# Editing a nanobody against a bacterial nucleotidyl transferase domain

A surface that sets aromatic and aliphatic side chains beside serines and charged groups poses a double problem: a binder must cover nonpolar area without stranding polar atoms away from water. Such a site on a bacterial polymerase nucleotidyl transferase domain-containing protein was the target of a nanobody, numbered here sequentially along its chain. All structures and changes in binding were computed, and none was checked by experiment.

Target sequence: MAVKTLHTKDEILKLLEENREQIKEFGVSKLGLFGSYAKNEQTEESDMDFLVLFDEGQKNYDNLFHTAEYLESLFGCEVDVLTDKSISSWLKPYIDEHIVYVEFND

Starting nanobody: EVQLVESGGGLVQPGGSLRLSCAASDYTFSRYYAGWYRQAPGKGREFVAAISGDGSPAYADSVKGRFTISRDNSKNTVYLQMNSLRAEDTAVYYCAAEEKPSSPETYWGQGTQVTVSS

Predicted starting complex, target first:
């Protein structure tokens, strides 16, 4: 069981870079951190929000599920993961305001 | 499933203030993204502000510095404090909510009229 930890934006970005090889194994090409964690406004009740982009042909339920599961284990908190096709047009302005991307393609 | 009821609209002079409220019927509303869109006559629906379940806000450029979105999760209510109102703020203001950014379902209120006029 993961212990909830209140990470800062910079800590999250660093951990993503340090663990890039495992994340890439799920076919992930890019992660976008948004919401309260991207703004350093997170509380103990905050979910960590990510937009996930996959390499061509790698977008599927298993990869999405395993990415979310891995990120929850890595950060010790609940993670909400969305894809470009699941973005609500209503919420796009909110997401775009402070999203920060990490790219994994070398 | 989730019913949203807006209140607080009305007629106000330029430079005045109003506070809109959006009350939700669902006890889990504290986990929802919530926000406000507005629609002036003959125009499309325009984003005003949104707030995450944990209280992290975002605003349209046209309202930054004048409007403040907030929430009281103990009351399942989201507020929009509107200050320094201008004629161009005249519109029907709609409350919207969505449980998660990945959710396909957006809930909308019926709207409340805000009129800024001398």
């Amino acid at each position: 069981m993961a212990v909830k930890t209140l990470h800062t934006k910079d800590e999250i970005l660093k951990l993503l870079e340090e663990n890039r090889e495992q994340i890439k194994e799920f076919g992930v090409s890019k992660l976008g951190l948004f919401g309260s964690y991207a703004k350093n406004e997170q509380t103990e009740e905050s979910d960590m929000d990510f937009l996930v982009l996959f390499d061509e042909g790698q977008k599927n339920y298993d990869n999405l599920f395993h990415t979310a599961e891995y990120l929850e284990s890595l950060f010790g908190c609940e993670v909400d993961v969305l894809t470009d096709k699941s973005i609500s047009s209503w919420l796009k302005p909110y997401i775009d305001e402070h999203i920060v991307y990490v790219e994994f393609n070398d | 499933e989730v019913q949203l009821v807006e209140s607080g609209g009305g007629l106000v002079q330029p430079g005045g203030s109003l506070r809109l409220s959006c009350a939700a019927s669902d006890y889990t509303f504290s986990r929802y993204y919530a926000g406000w869109y507005r629609q002036a006559p003959g125009k499309g629906r325009e984003f005003v502000a949104a707030i995450s379940g944990d209280g992290s806000p975002a605003y349209a450029d046209s309202v930054k510095g004048r409007f403040t979105i907030s929430r009281d999760n103990s009351k399942n209510t989201v507020y929009l404090q509107m200050n320094s109102l201008r004629a161009e703020d005249t519109a029907v203001y709609y409350c919207a909510a969505e449980e998660k950014p990945s959710s396909p379902e957006t809930y909308w209120g019926q709207g409340t009229q805000v009129t800024v006029s001398s």

Initially, the binder's CDR3 and framework surrounded target W90, while CDR2 met target Y94 and the polar S36, K39, E41 and S46. Each mutant was made from, and compared with, the best design so far, termed the template. Edited positions always belong to the binder.

## A58->V + S102->D

A58 in CDR2 rested against target Y94 and E97, while S102 in CDR3 only grazed target D80, V81, L82 and S86. The pair was predicted to yield a stronger binder and became the template. V58 kept the same partners, and D102 settled against target L82 and S86, although binder K100 left target D80. Closer packing at either position could explain the gain.

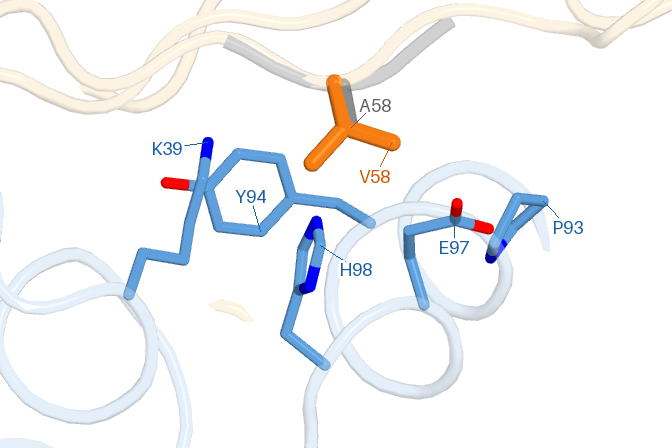
A58->V beside target Y94 and E97, with the old side chain gray, the new one orange and target residues blue. Only one of the repeated predictions is pictured each time, with dashes for its possible hydrogen bonds; the discussion ignores those that don't recur across predictions.

## S56->K + A96->I

S56 in CDR2 touched target S36 and hydrogen-bonded to K39, E41 and, through its backbone, Y94; A96 in CDR3 lay against target W90. In the model, these edits greatly impaired binding. No reliable complex emerged, and either larger side chain may have crowded its site.

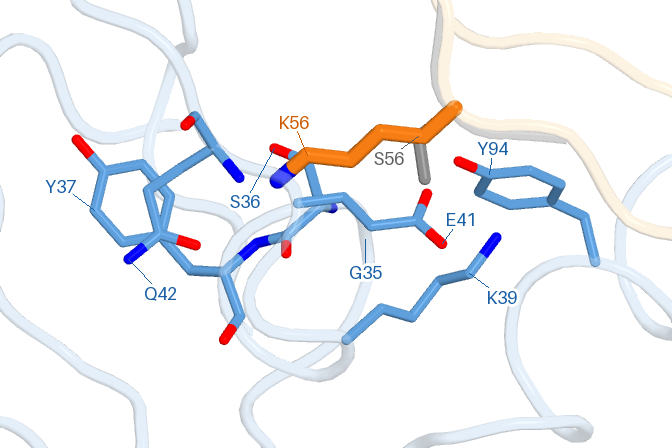
S56->K overlaid on the earlier pose, near target S36, K39 and E41.

## E98->Q

E98 in CDR3 hydrogen-bonded to target S88 and W90 and leaned on W90 and L91. Taken alone, the edit was predicted to favor binding and was carried forward. Q98 preserved these contacts, suggesting that a neutral amide provided the hydrogen bonds without the cost of burying charge beside nonpolar residues.

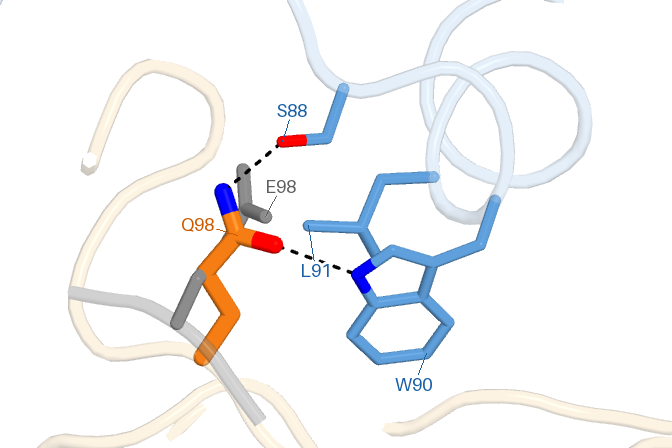
E98->Q with target S88, W90 and L91.

## I51->P + P57->V

In CDR2, I51 scarcely reached target Y94, and the backbone of P57 hydrogen-bonded to target K39. Relative to the template, the computed interaction was far weaker. The mutant could not be placed with confidence, perhaps because adding one proline and removing another reshaped the loop.

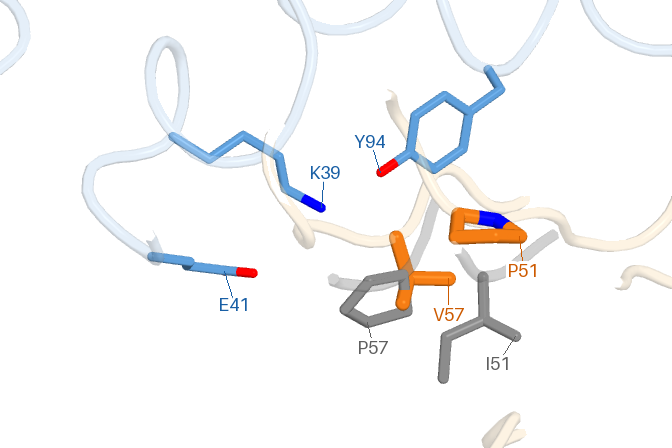
I51->P + P57->V overlaid on the earlier pose, near target K39, E41 and Y94.

## I51->L

This edit exchanged I51, marginally in contact with target Y94, for its isomer. The predicted effect was a large reduction in binding. No dependable pose was found, which so slight a contact does not explain; the β-branched isoleucine may have supported CDR2 from within.

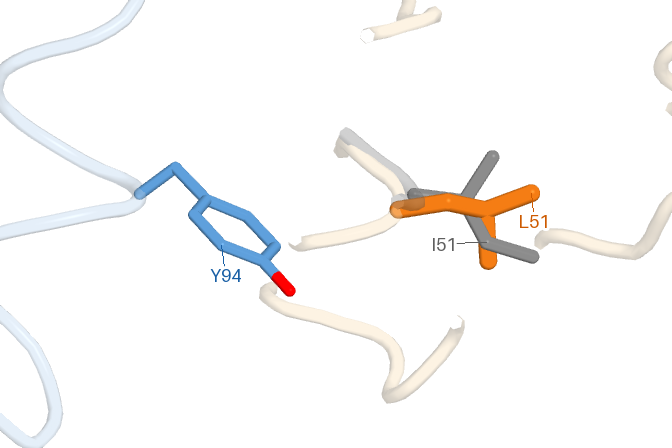
I51->L overlaid on the earlier pose, near target Y94.

## D102->P

D102 lay against target L82 and S86. Proline was expected to leave the nanobody a weaker binder. P102 made no lasting contact, binder P101 lost its backbone hydrogen bond with target S88, and Q98 left target L91. The ring probably distorted CDR3, outweighing gains that included a salt bridge from binder K100 to target D47.

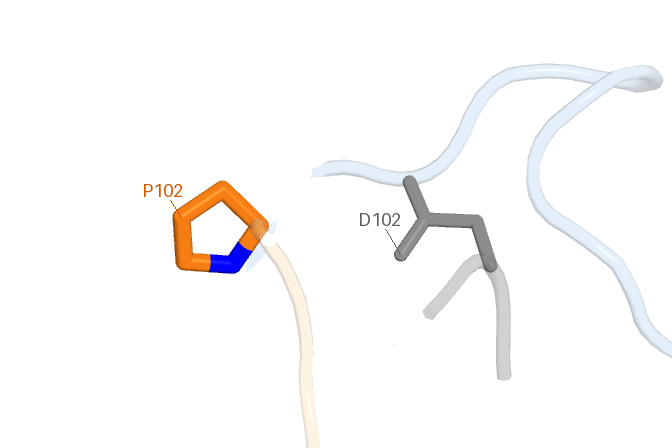
D102->P with the old binder overlaid on the new pose and no target residue near enough to draw.

## S56->R + S103->G

S56 bonded to target K39, E41 and Y94, whereas S103 in CDR3 merely brushed target S88. The combination appeared to impair modelled binding severely. With no credible complex to inspect, the cause remained open: arginine may have been unwelcome beside target K39, or glycine may have loosened CDR3.

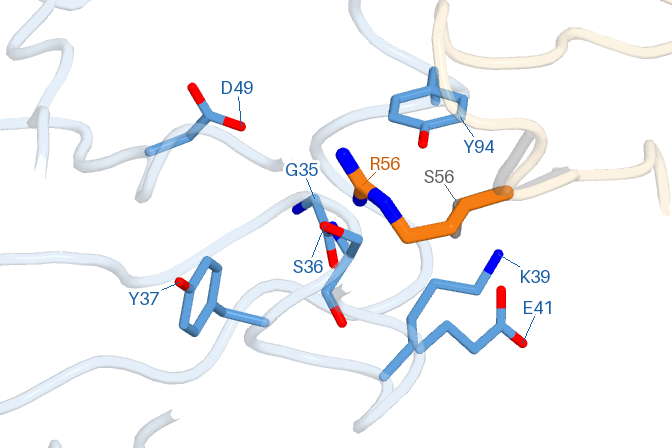
S56->R overlaid on the earlier pose, near target S36, K39 and E41.

## S56->G + V58->T

S56 supplied a hydroxyl to target K39 and E41, and V58 covered target Y94 and E97. Together, the edits were predicted to disfavor binding. G56 retained only the backbone bond to target Y94, while T58 kept valine's contacts and added a hydrogen bond to target H98. That addition plausibly failed to repay the loss of serine's bonds.

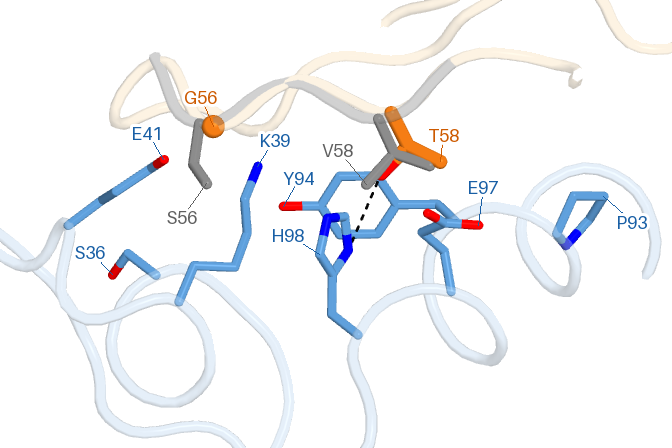
S56->G + V58->T with target K39, E41, Y94, E97 and H98.

## D102->T

Threonine replaced the aspartate adjoining target L82 and S86. The predicted interaction became far weaker than the template's. No trustworthy pose remained, and the contacts do not explain why. Since serine had been accommodated here, β-branching may have suited the loop poorly.

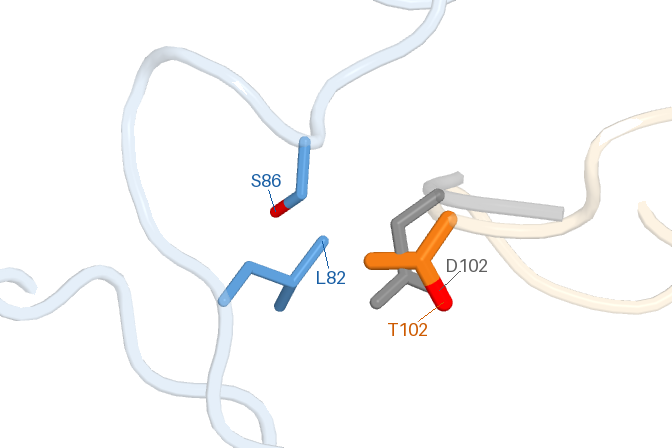
D102->T beside target L82 and S86.

## Q98->A + P104->D

Q98 engaged target S88, W90 and L91; P104 in CDR3 had no persistent partner. The computed effect on binding was a reduction. A98 touched only target W90, and D104 stayed off the interface. Although binder S103 gained a backbone bond to target S88, losing the amide's hydrogen bonds was the likelier influence.

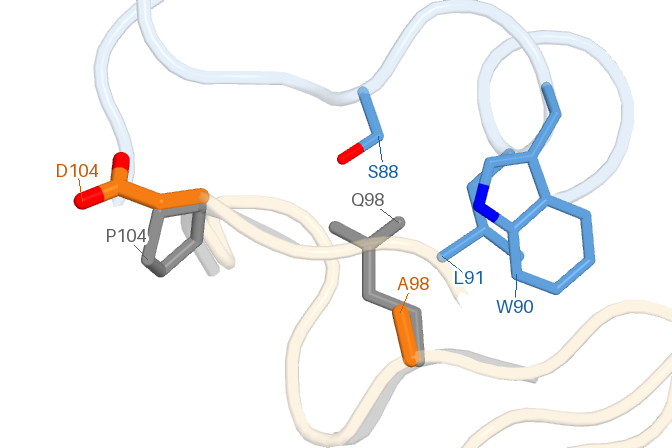
Q98->A + P104->D with target S88, W90 and L91.

## A96->P

A96 abutted target W90 at the base of CDR3. Swapping in proline was predicted to give a stronger binder, which became the template. P96 still met target W90, and binder Y33 gained contact with that indole as W108 lost it. Binder P101 left target I95, and a like-charge approach between binder D61 and target E97 disappeared. The compact ring may have fitted the indole while steadying the loop.

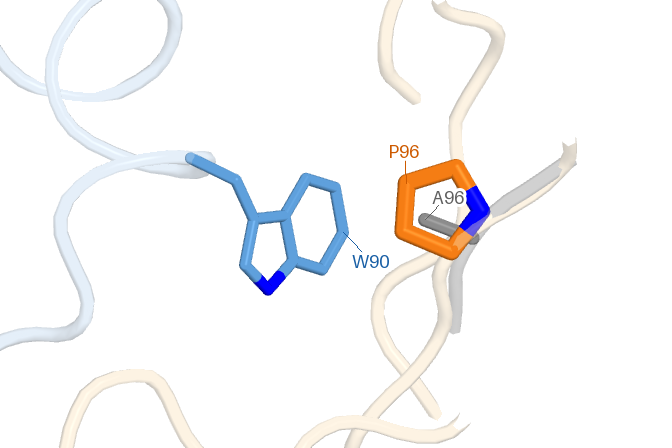
A96->P against target W90.

## A34->I + P57->Q

A34 in CDR1 skimmed target W90, and P57 bonded to target K39 through its backbone. The edits had little effect on predicted binding and were not retained. I34 remained peripheral, and Q57 kept the backbone bond, which evidently did not require proline. A new bond from binder R31 to the backbone of target E45 may have offset the one lost between binder S56 and target Y94.

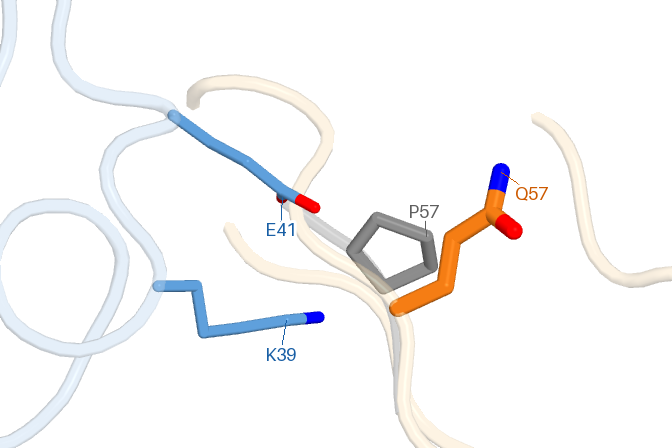
P57->Q near target K39 and E41.

## P96->L

P96 sat against target W90. On its own, leucine appeared to disfavor binding in the model. L96 also touched the indole, but binder Y33 lost its contact there and T106 its hydrogen bond, although P101 regained target I95. The bulkier side chain probably disturbed its neighbors around the tryptophan.

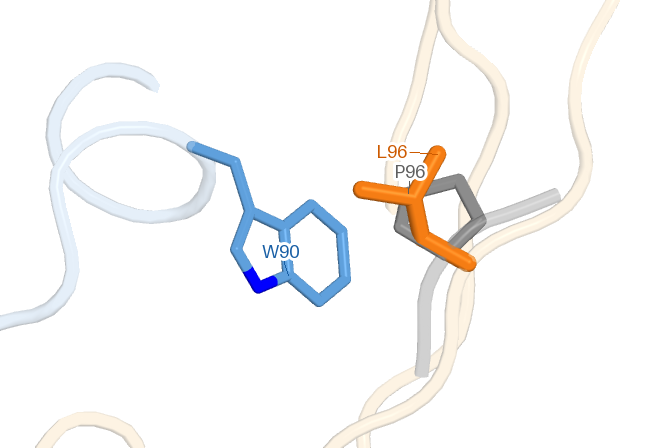
P96->L against target W90.

## S56->V + D102->R

S56 hydrogen-bonded to target K39 and E41, and D102 bordered target L82 and S86. Compared with the template, the modelled interaction was weaker. V56 lay against target K39 without serine's side-chain bonds. R102 formed a salt bridge with target D80 and bonded to the V81 backbone, but binder K100 lost its own bridge to D80. The binder's P57 and K64 also released target K39 and E97, respectively, so the losses apparently outweighed the gains.

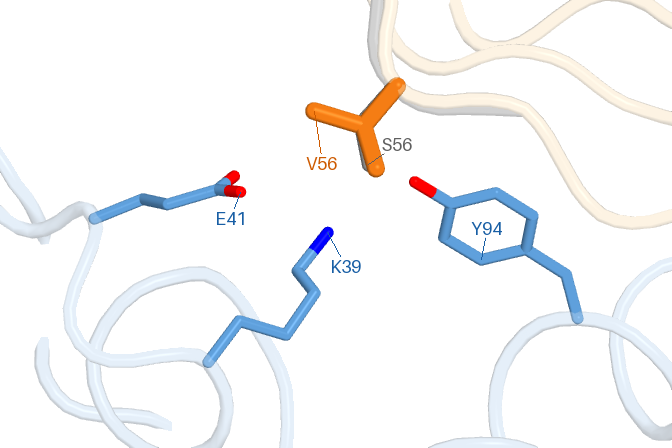
S56->V with the old binder overlaid on the new pose, near target K39, E41 and Y94.

## G35->A

G35 in CDR1 lay just within reach of target W90. The predicted effect of adding a methyl group was a reduction in binding. A35 and binder W108 now met the indole, while binder Y33 lost it, suggesting that even slight added bulk shifted the fit.

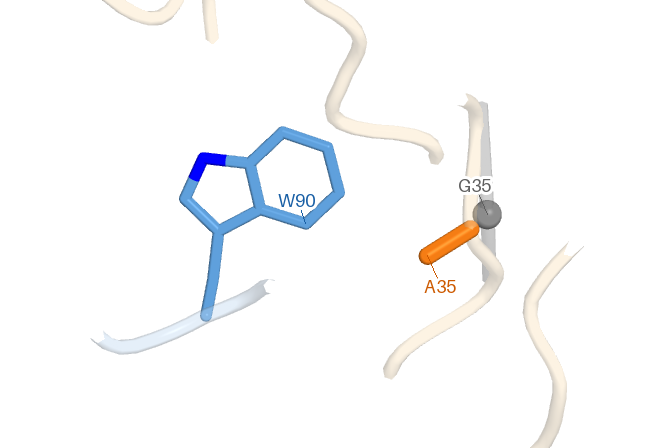
G35->A beside target W90.

## Y33->I + P101->W

Y33 in CDR1 hydrogen-bonded to target D49 and touched W90, L91 and Y94. P101 in CDR3 covered target F34, L82 and L91 and bonded to S88 through its backbone. The pair was expected to make a stronger binder and became the template. I33 touched only target L91, while W101 kept proline's partners, reached target Y94 and I95, and took over the hydrogen bond to D49. Isoleucine may have vacated room for an indole suited to this nonpolar patch and its neighboring carboxylate, but neither edit was tested alone.

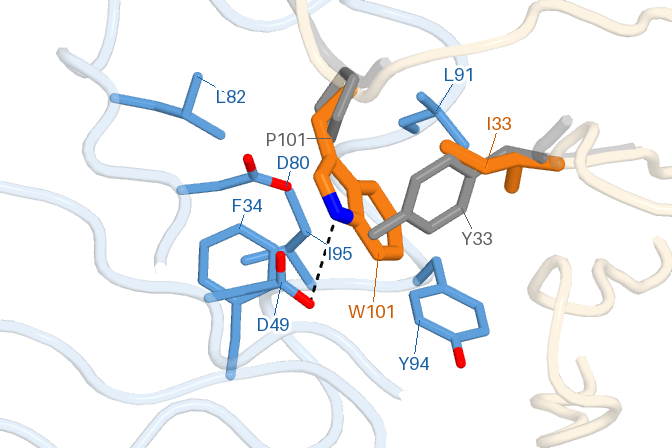
Y33->I + P101->W with target F34, D49, L82, L91, Y94 and I95.

## V58->I + S103->V

V58 rested on target Y94 and E97, and the backbone of S103 bonded to target S88. These edits were predicted to impair binding greatly. Both positions kept their partners, binder W101 gained a further backbone bond to target S88, and binder A50 lost target Y94. Crowding near that tyrosine was possible, but the contacts hardly explain so large a decline.

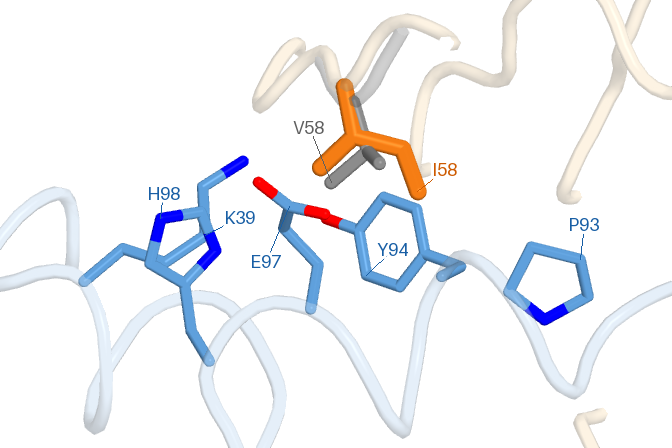
V58->I near target P93, Y94, E97 and H98.

## The resulting design

The best design carried Y33->I + A58->V + A96->P + E98->Q + P101->W + S102->D. Its interface was modelled with confidence, and its predicted binding far surpassed that of the starting nanobody.

Final sequence: EVQLVESGGGLVQPGGSLRLSCAASDYTFSRYIAGWYRQAPGKGREFVAAISGDGSPVYADSVKGRFTISRDNSKNTVYLQMNSLRAEDTAVYYCPAQEKWDSPETYWGQGTQVTVSS

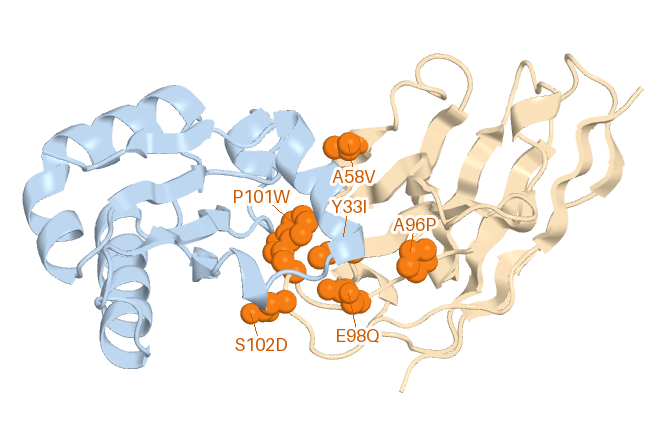
The final complex, with the target pale blue, the binder pale orange and side chains differing from the start as orange spheres.

## What the target favored

The predictions favored a close fit around target W90, provided by binder Y37, T106, a compact proline at 96 and a neutral, hydrogen-bonding glutamine at 98. They also favored tryptophan at binder position 101, paired with isoleucine at 33, to cover target F34, L82, L91, Y94 and I95 while bonding to D49. In CDR2, the preferred arrangement kept small polar residues, binder D54 and S56, against target S36, S46, K39 and E41, with A50 and V58 on target Y94.

The predictions argued against added bulk at binder position 35, leucine at 96, replacing I51, and exchanging D102 for proline or threonine. Every mutant lacking binder S56 also fared worse, although each carried a second edit. New hydrogen bonds or salt bridges were no assurance of better predicted binding when established contacts were given up.